# Substitutions in a minibinder against glutathione peroxidase

The target is a glutathione peroxidase from Basidiomycota.

Target sequence: MTSEEIKKKVEDAINDHAIVAFTKSHCPYCKATKKTFEELNKEIHVVELDQCEDGAEIQAYLKTKTGQGTVPNIFIHQNHIGGNSDLQKLKEEGELLKMFH

Starting binder: QEFLSLEELRALMKFFEENYDKISLRFVERYERRLERMLRNPEISKEVRKKAEMFLEFVRENKEMAKKLGR

All structures and effects described here are computed, so each outcome reflects a prediction rather than an experiment.

## Phe58Tyr + Glu61Lys

The predicted effect of Phe58Tyr + Glu61Lys is strongly negative. In the starting binder's third helix, Phe58 rests against target Tyr29 and Ala32, and Glu61 against target Pro28. The mutant adds a hydroxyl and reverses a charge over this patch, and it can no longer be placed reliably on the target. Either substitution could be responsible.

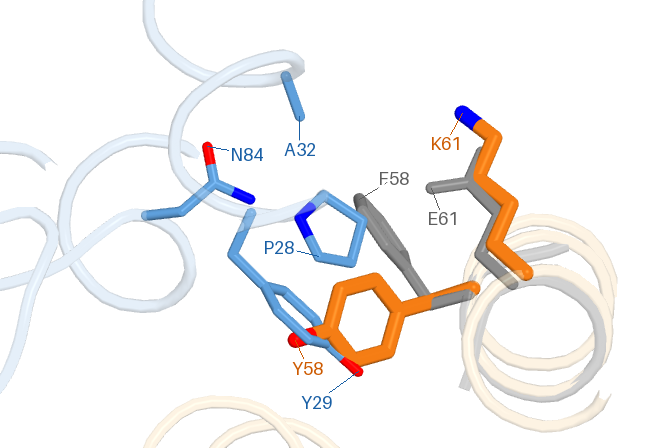
Phe58Tyr + Glu61Lys, laid onto the earlier pose near target Pro28, Tyr29 and Ala32, with old side chains gray, new ones orange and target residues blue. These views use one predicted model apiece and draw its polar contacts as dashes; the text goes by what most predictions agree on, which may be fewer bonds.

## Tyr20Asp + Met54Ile

Tyr20Asp + Met54Ile is expected to hurt badly. Binder Tyr20, in a loop, hydrogen-bonds to target His26 and lies against the stretch from His26 to Tyr29. The short, charged aspartate only grazes Tyr29. Binder position 54 gives up just a marginal contact with target Glu92, so the missing ring is the likelier cause.

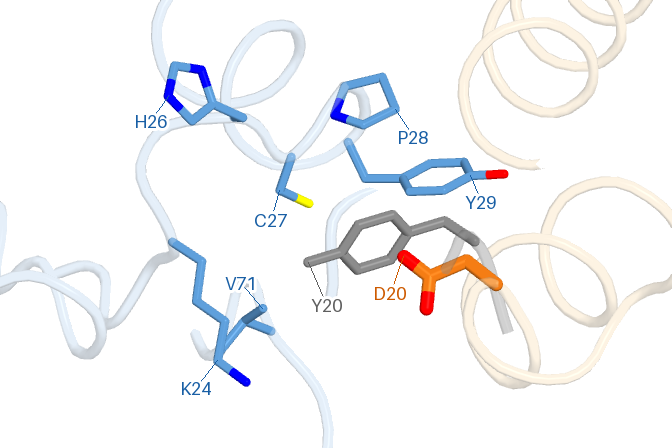
Tyr20Asp beside target His26, Cys27, Pro28 and Tyr29.

## Glu17Asn + Glu61Phe

Predicted affinity decreases sharply with Glu17Asn + Glu61Phe. Glu17, in the binder's first helix, fits against target Tyr29, Gly83 and Asn84, and hydrogen-bonds to the backbone of Asn84 and Ser85 and to the Ser85 side chain. Asparagine is shorter and neutral, while phenylalanine brings bulk beside target Pro28. No dependable binding arrangement emerges, and the two effects cannot be separated.

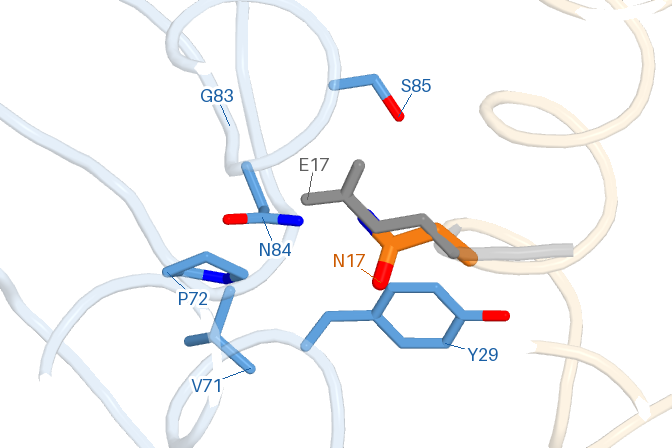
Glu17Asn, laid onto the earlier pose, near target Tyr29, Gly83, Asn84 and Ser85.

## Glu17Gln

Glu17Gln alone is predicted to be very harmful, again leaving the binder's placement uncertain. Glutamine matches glutamate in length but replaces the carboxylate with a neutral amide. Backbone NH groups near the start of a helix often hold an anion, so the target's Asn84 and Ser85 probably favor the charge as well as the reach.

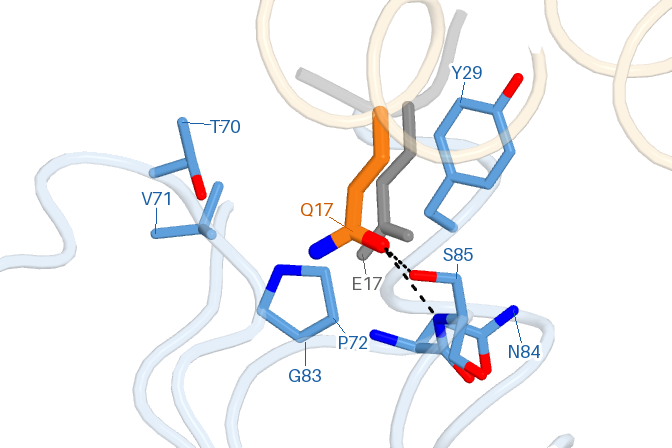
Glu17Gln near target Gly83, Asn84 and Ser85.

## Phe16Ile + Met65Glu

Phe16Ile + Met65Glu has a large negative predicted effect. Binder position 16 brushes target Tyr29 both before and after. Binder Met65 leans on target His26, whereas glutamate only skims His26 and Pro28. Lost nonpolar contact may contribute, but these modest changes do not fully explain the drop.

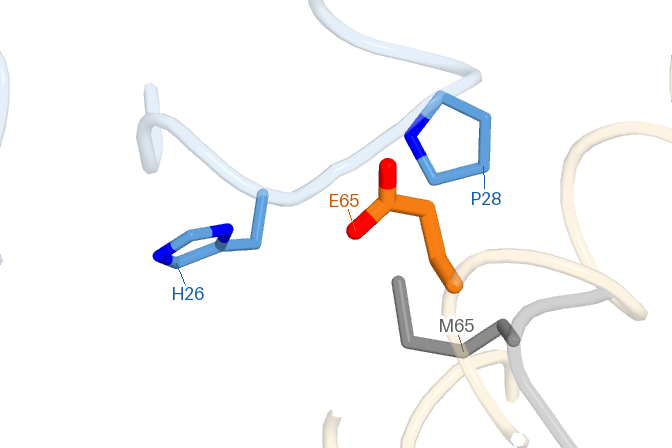
Met65Glu beside target His26 and Pro28.

## Glu18Asn + Met65Ser

Glu18Asn + Met65Ser is expected to hurt. Binder Asn18 keeps the contact with target Thr70 and adds a hydrogen bond, and binder Tyr20 gains contact with target Val71. However, the small Ser65 hardly reaches target His26, and binder Arg10 loses its salt bridge to target Glu92. The losses apparently outweigh the gains.

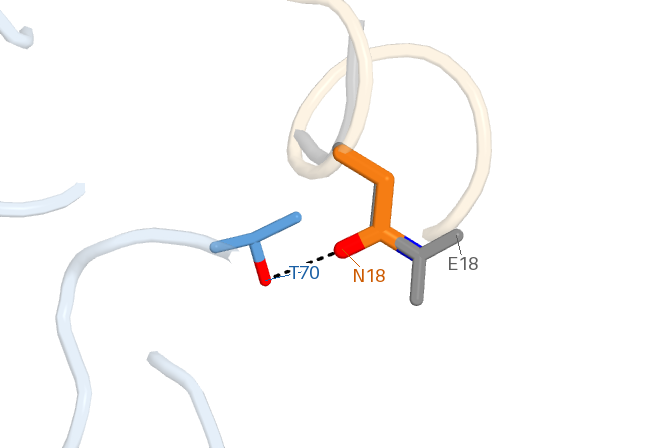
Glu18Asn beside target Thr70.

## Phe16Val + Phe58Gly

With Phe16Val + Phe58Gly, predicted affinity decreases steeply. Binder Val16 makes closer contact with target Tyr29 than its predecessor, but Gly58 leaves target Ala32 and scarcely meets Tyr29. Binder Asn62 also stops packing against that ring. Glycine plausibly leaves the patch uncovered and loosens the helix, though valine may share the blame.

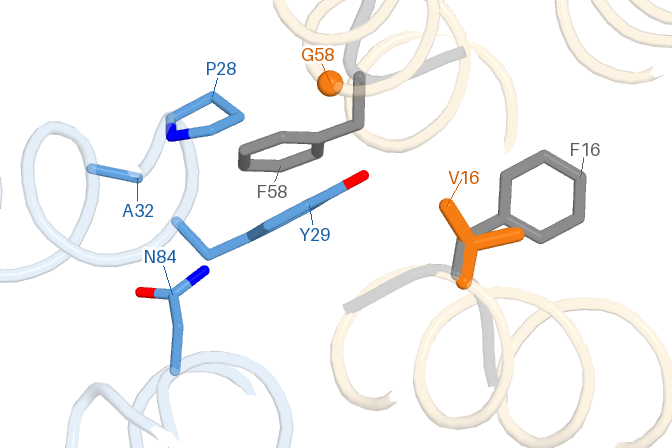
Phe16Val + Phe58Gly near target Pro28, Tyr29 and Ala32.

## Lys51Val + Glu61Ala

Lys51Val + Glu61Ala is predicted to be helpful. Binder position 51 trades its salt bridge to target Glu92 for a faint contact, while Ala61 still sits against target Pro28. A methyl group may suit the nonpolar proline ring better than a carboxylate, although neither substitution is tested alone. Both carry forward in the new running best.

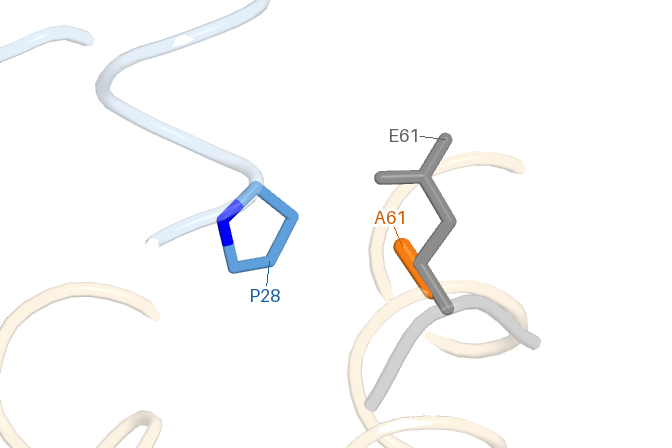
Glu61Ala beside target Pro28.

## Glu47Ser + Phe58Pro

The predicted effect of Glu47Ser + Phe58Pro is positive. Binder Glu47 lies at the fringe of target Glu92, a like charge, whereas serine hydrogen-bonds to it. Binder Pro58 retains target Tyr29 and Ala32 and adds Pro28, so its compact ring seems to fit despite proline's usual cost in a helix. Elsewhere, binder Met13 meets target Gln88, and binder Arg10 pairs with target Glu93 while nearing the positive Lys89. The pair joins the running best, with individual contributions unresolved.

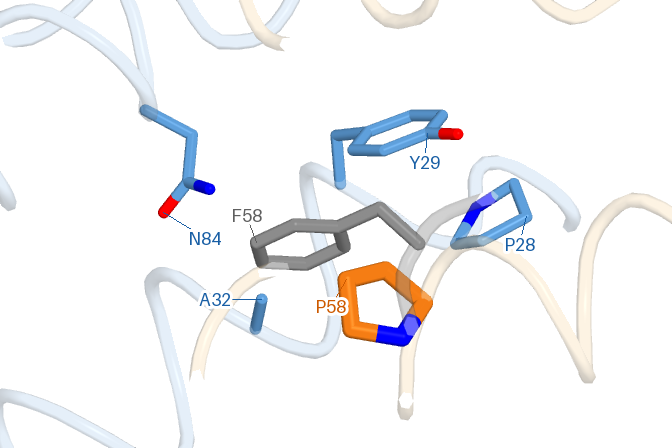
Phe58Pro near target Pro28, Tyr29 and Ala32.

## Lys50Arg + Pro58Leu

Lys50Arg + Pro58Leu is predicted to be roughly harmless. Binder Arg50 turns a glancing contact with target Glu92 into packing and a salt bridge, but Leu58 keeps only target Tyr29. Binder Arg10, Met13 and Phe16 lose contacts with target Glu92, Gln88 and Tyr29, respectively. Gains and losses may cancel, and the running best is unchanged.

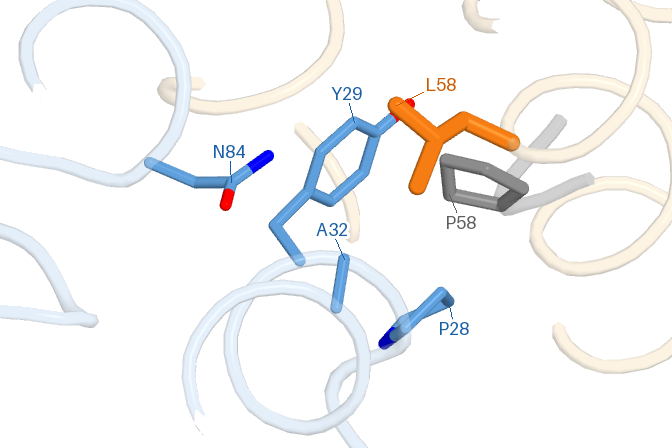
Pro58Leu near target Pro28, Tyr29 and Ala32.

## Arg10Lys + Ala61Ser

Arg10Lys + Ala61Ser is expected to hurt considerably. Binder Arg10 forms salt bridges with target Glu92 and Glu93. Lysine loses these yet stays beside target Lys89, probably leaving the repulsion uncompensated. Binder Ser61 still contacts target Pro28, but its hydroxyl may suit that surface poorly.

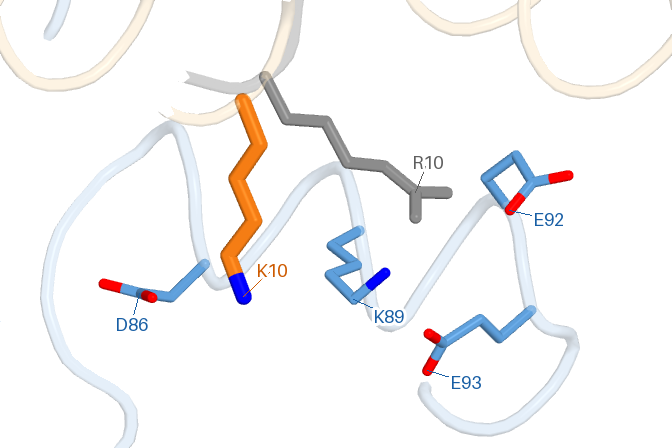
Arg10Lys among target Lys89, Glu92 and Glu93.

## Arg10Phe

Predicted affinity increases with Arg10Phe. The binder gives up this position's salt bridges, but also sheds the like charge beside target Lys89. The ring lies on target Gln88, Lys89 and Glu92, whose methylene groups can offer a nonpolar surface despite their polar tips. Binder Lys50 now pairs with target Glu92 and binder Phe55 reaches target Tyr29, while binder Glu17 loses contact with target Pro72 and its hydrogen bond to the Ser85 side chain. This mutant becomes the running best.

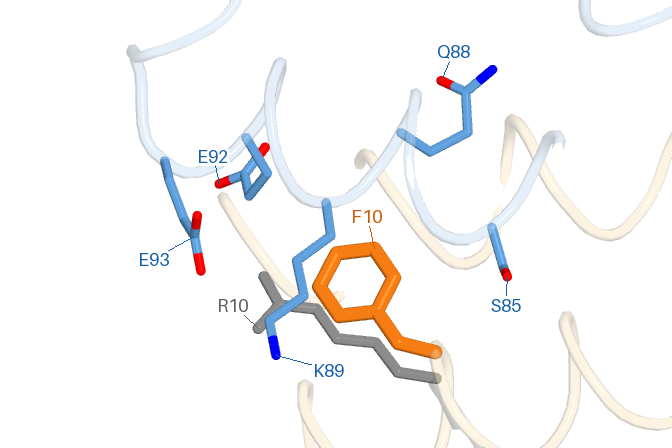
Arg10Phe beside target Gln88, Lys89 and Glu92.

## Lys50His + Asn62Val

Lys50His + Asn62Val is predicted to be highly harmful. Binder His50 cannot sustain the salt bridge to target Glu92. Binder Val62 still touches target Tyr29 but loses asparagine's hydrogen bond to it and the contact with Pro28. Packing also slips at binder Phe55, Glu57 and Pro58, suggesting that the third helix sits less well, despite small gains at binder Glu17 and Met65.

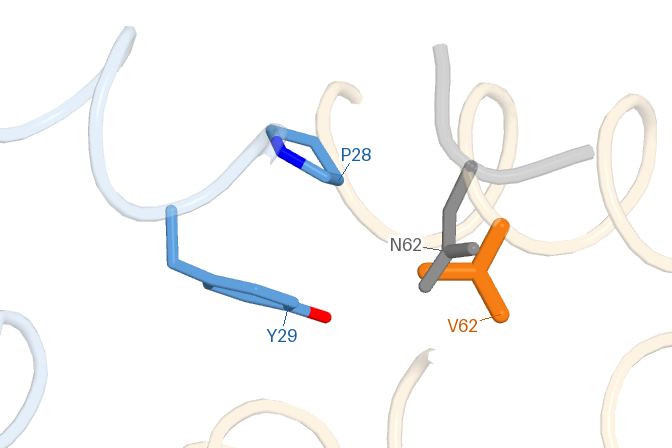
Asn62Val beside target Pro28 and Tyr29.

## Tyr20Ile + Glu57Asp

The predicted effect of Tyr20Ile + Glu57Asp is negative. Binder Ile20 preserves contact with target Pro28 and Tyr29 but leaves His26 and Cys27, forfeiting the hydrogen bond. Binder Asp57, shorter than glutamate, loses the salt bridge to target Lys35. Both substitutions reduce reach, and either could account for the decline.

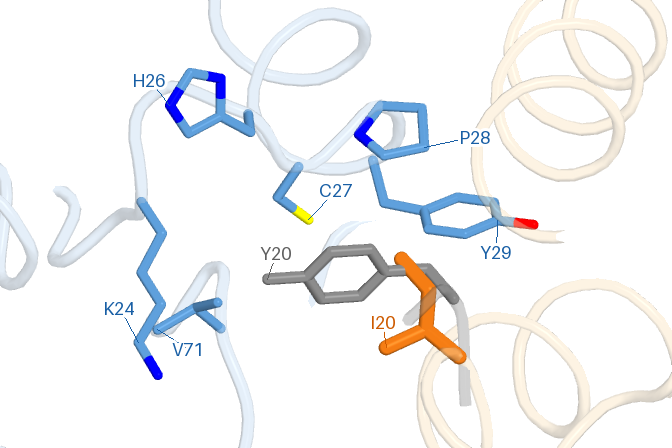
Tyr20Ile beside target His26, Cys27, Pro28 and Tyr29.

## Glu7Thr + Ala61Leu

Glu7Thr + Ala61Leu leaves predicted affinity about the same. Binder position 7 loses its salt bridge to target Lys89, while Leu61 rests on target Pro28 as alanine does. The salt bridge may be dispensable, or leucine may offset its loss. Neither substitution is carried forward.

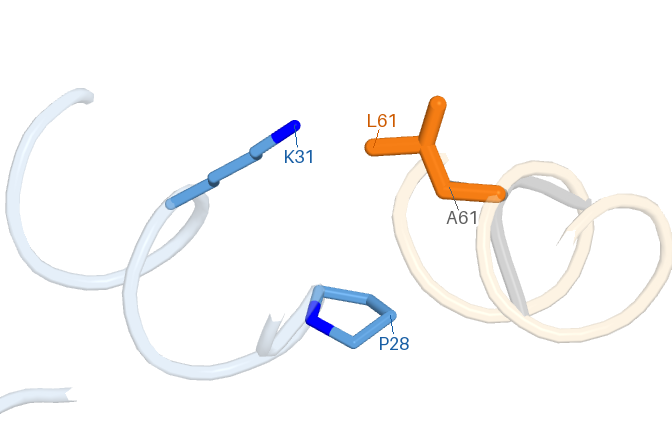
Ala61Leu near target Pro28 and Lys31.

## Tyr20His

Tyr20His is expected to hurt greatly. The smaller, more polar ring keeps only target Tyr29, losing His26, Cys27 and Pro28. Binder Glu18, Phe55 and Glu57 also lose packing against the target. With the aspartate and isoleucine mutants, this isolated substitution suggests that the site favors tyrosine's broad ring and hydrogen-bonding reach.

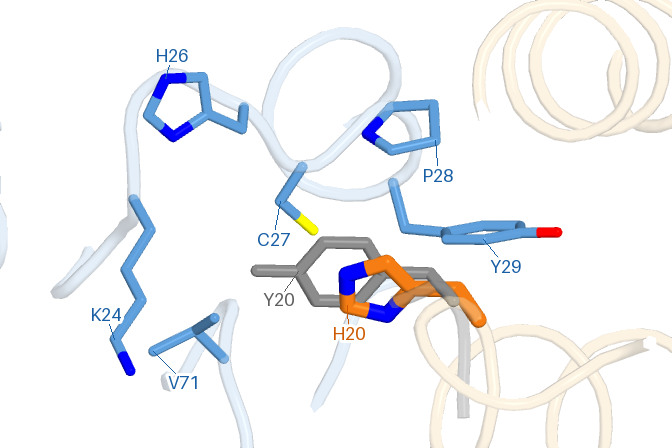
Tyr20His beside target His26, Cys27, Pro28 and Tyr29.

## The resulting design

The best design overall carries Arg10Phe + Glu47Ser + Lys51Val + Phe58Pro + Glu61Ala. Its interface is modelled with confidence, and its predicted binding is far better than that of the start.

Final binder: QEFLSLEELFALMKFFEENYDKISLRFVERYERRLERMLRNPEISKSVRKVAEMFLEPVRANKEMAKKLGR

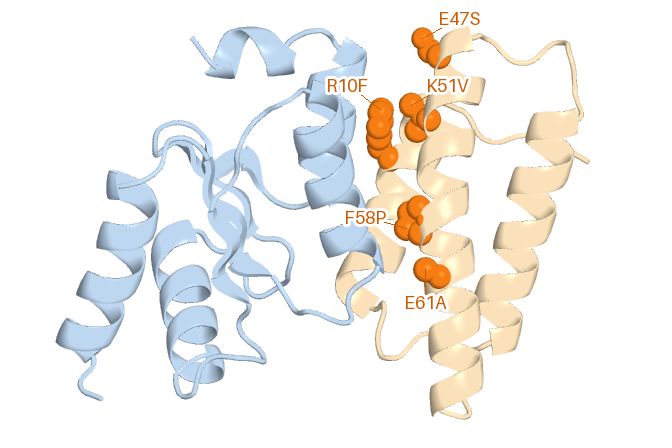
The final complex, with the target pale blue, the binder pale orange and side chains that differ from the start as orange spheres.

## What the target wants

The predictions most clearly favor glutamate at binder position 17, against the backbone of target Asn84 and Ser85, and tyrosine at position 20, across target His26 to Tyr29. Even glutamine and histidine, respectively, are poor replacements. At binder position 10, they favor phenylalanine over a positive charge beside target Lys89.

Evidence from paired substitutions is less certain. It favors nonpolar side chains over target Pro28, Tyr29 and Ala32: proline or leucine at binder position 58, and alanine or leucine at 61. It also supports keeping binder Asn62 for its hydrogen bond to target Tyr29, Met65 near target His26, Glu57 opposite target Lys35, and Ser47 and Lys50 toward target Glu92. Mutants with tyrosine or glycine at binder position 58, or lysine, phenylalanine or serine at 61, fare poorly in the predictions, so these choices are best avoided.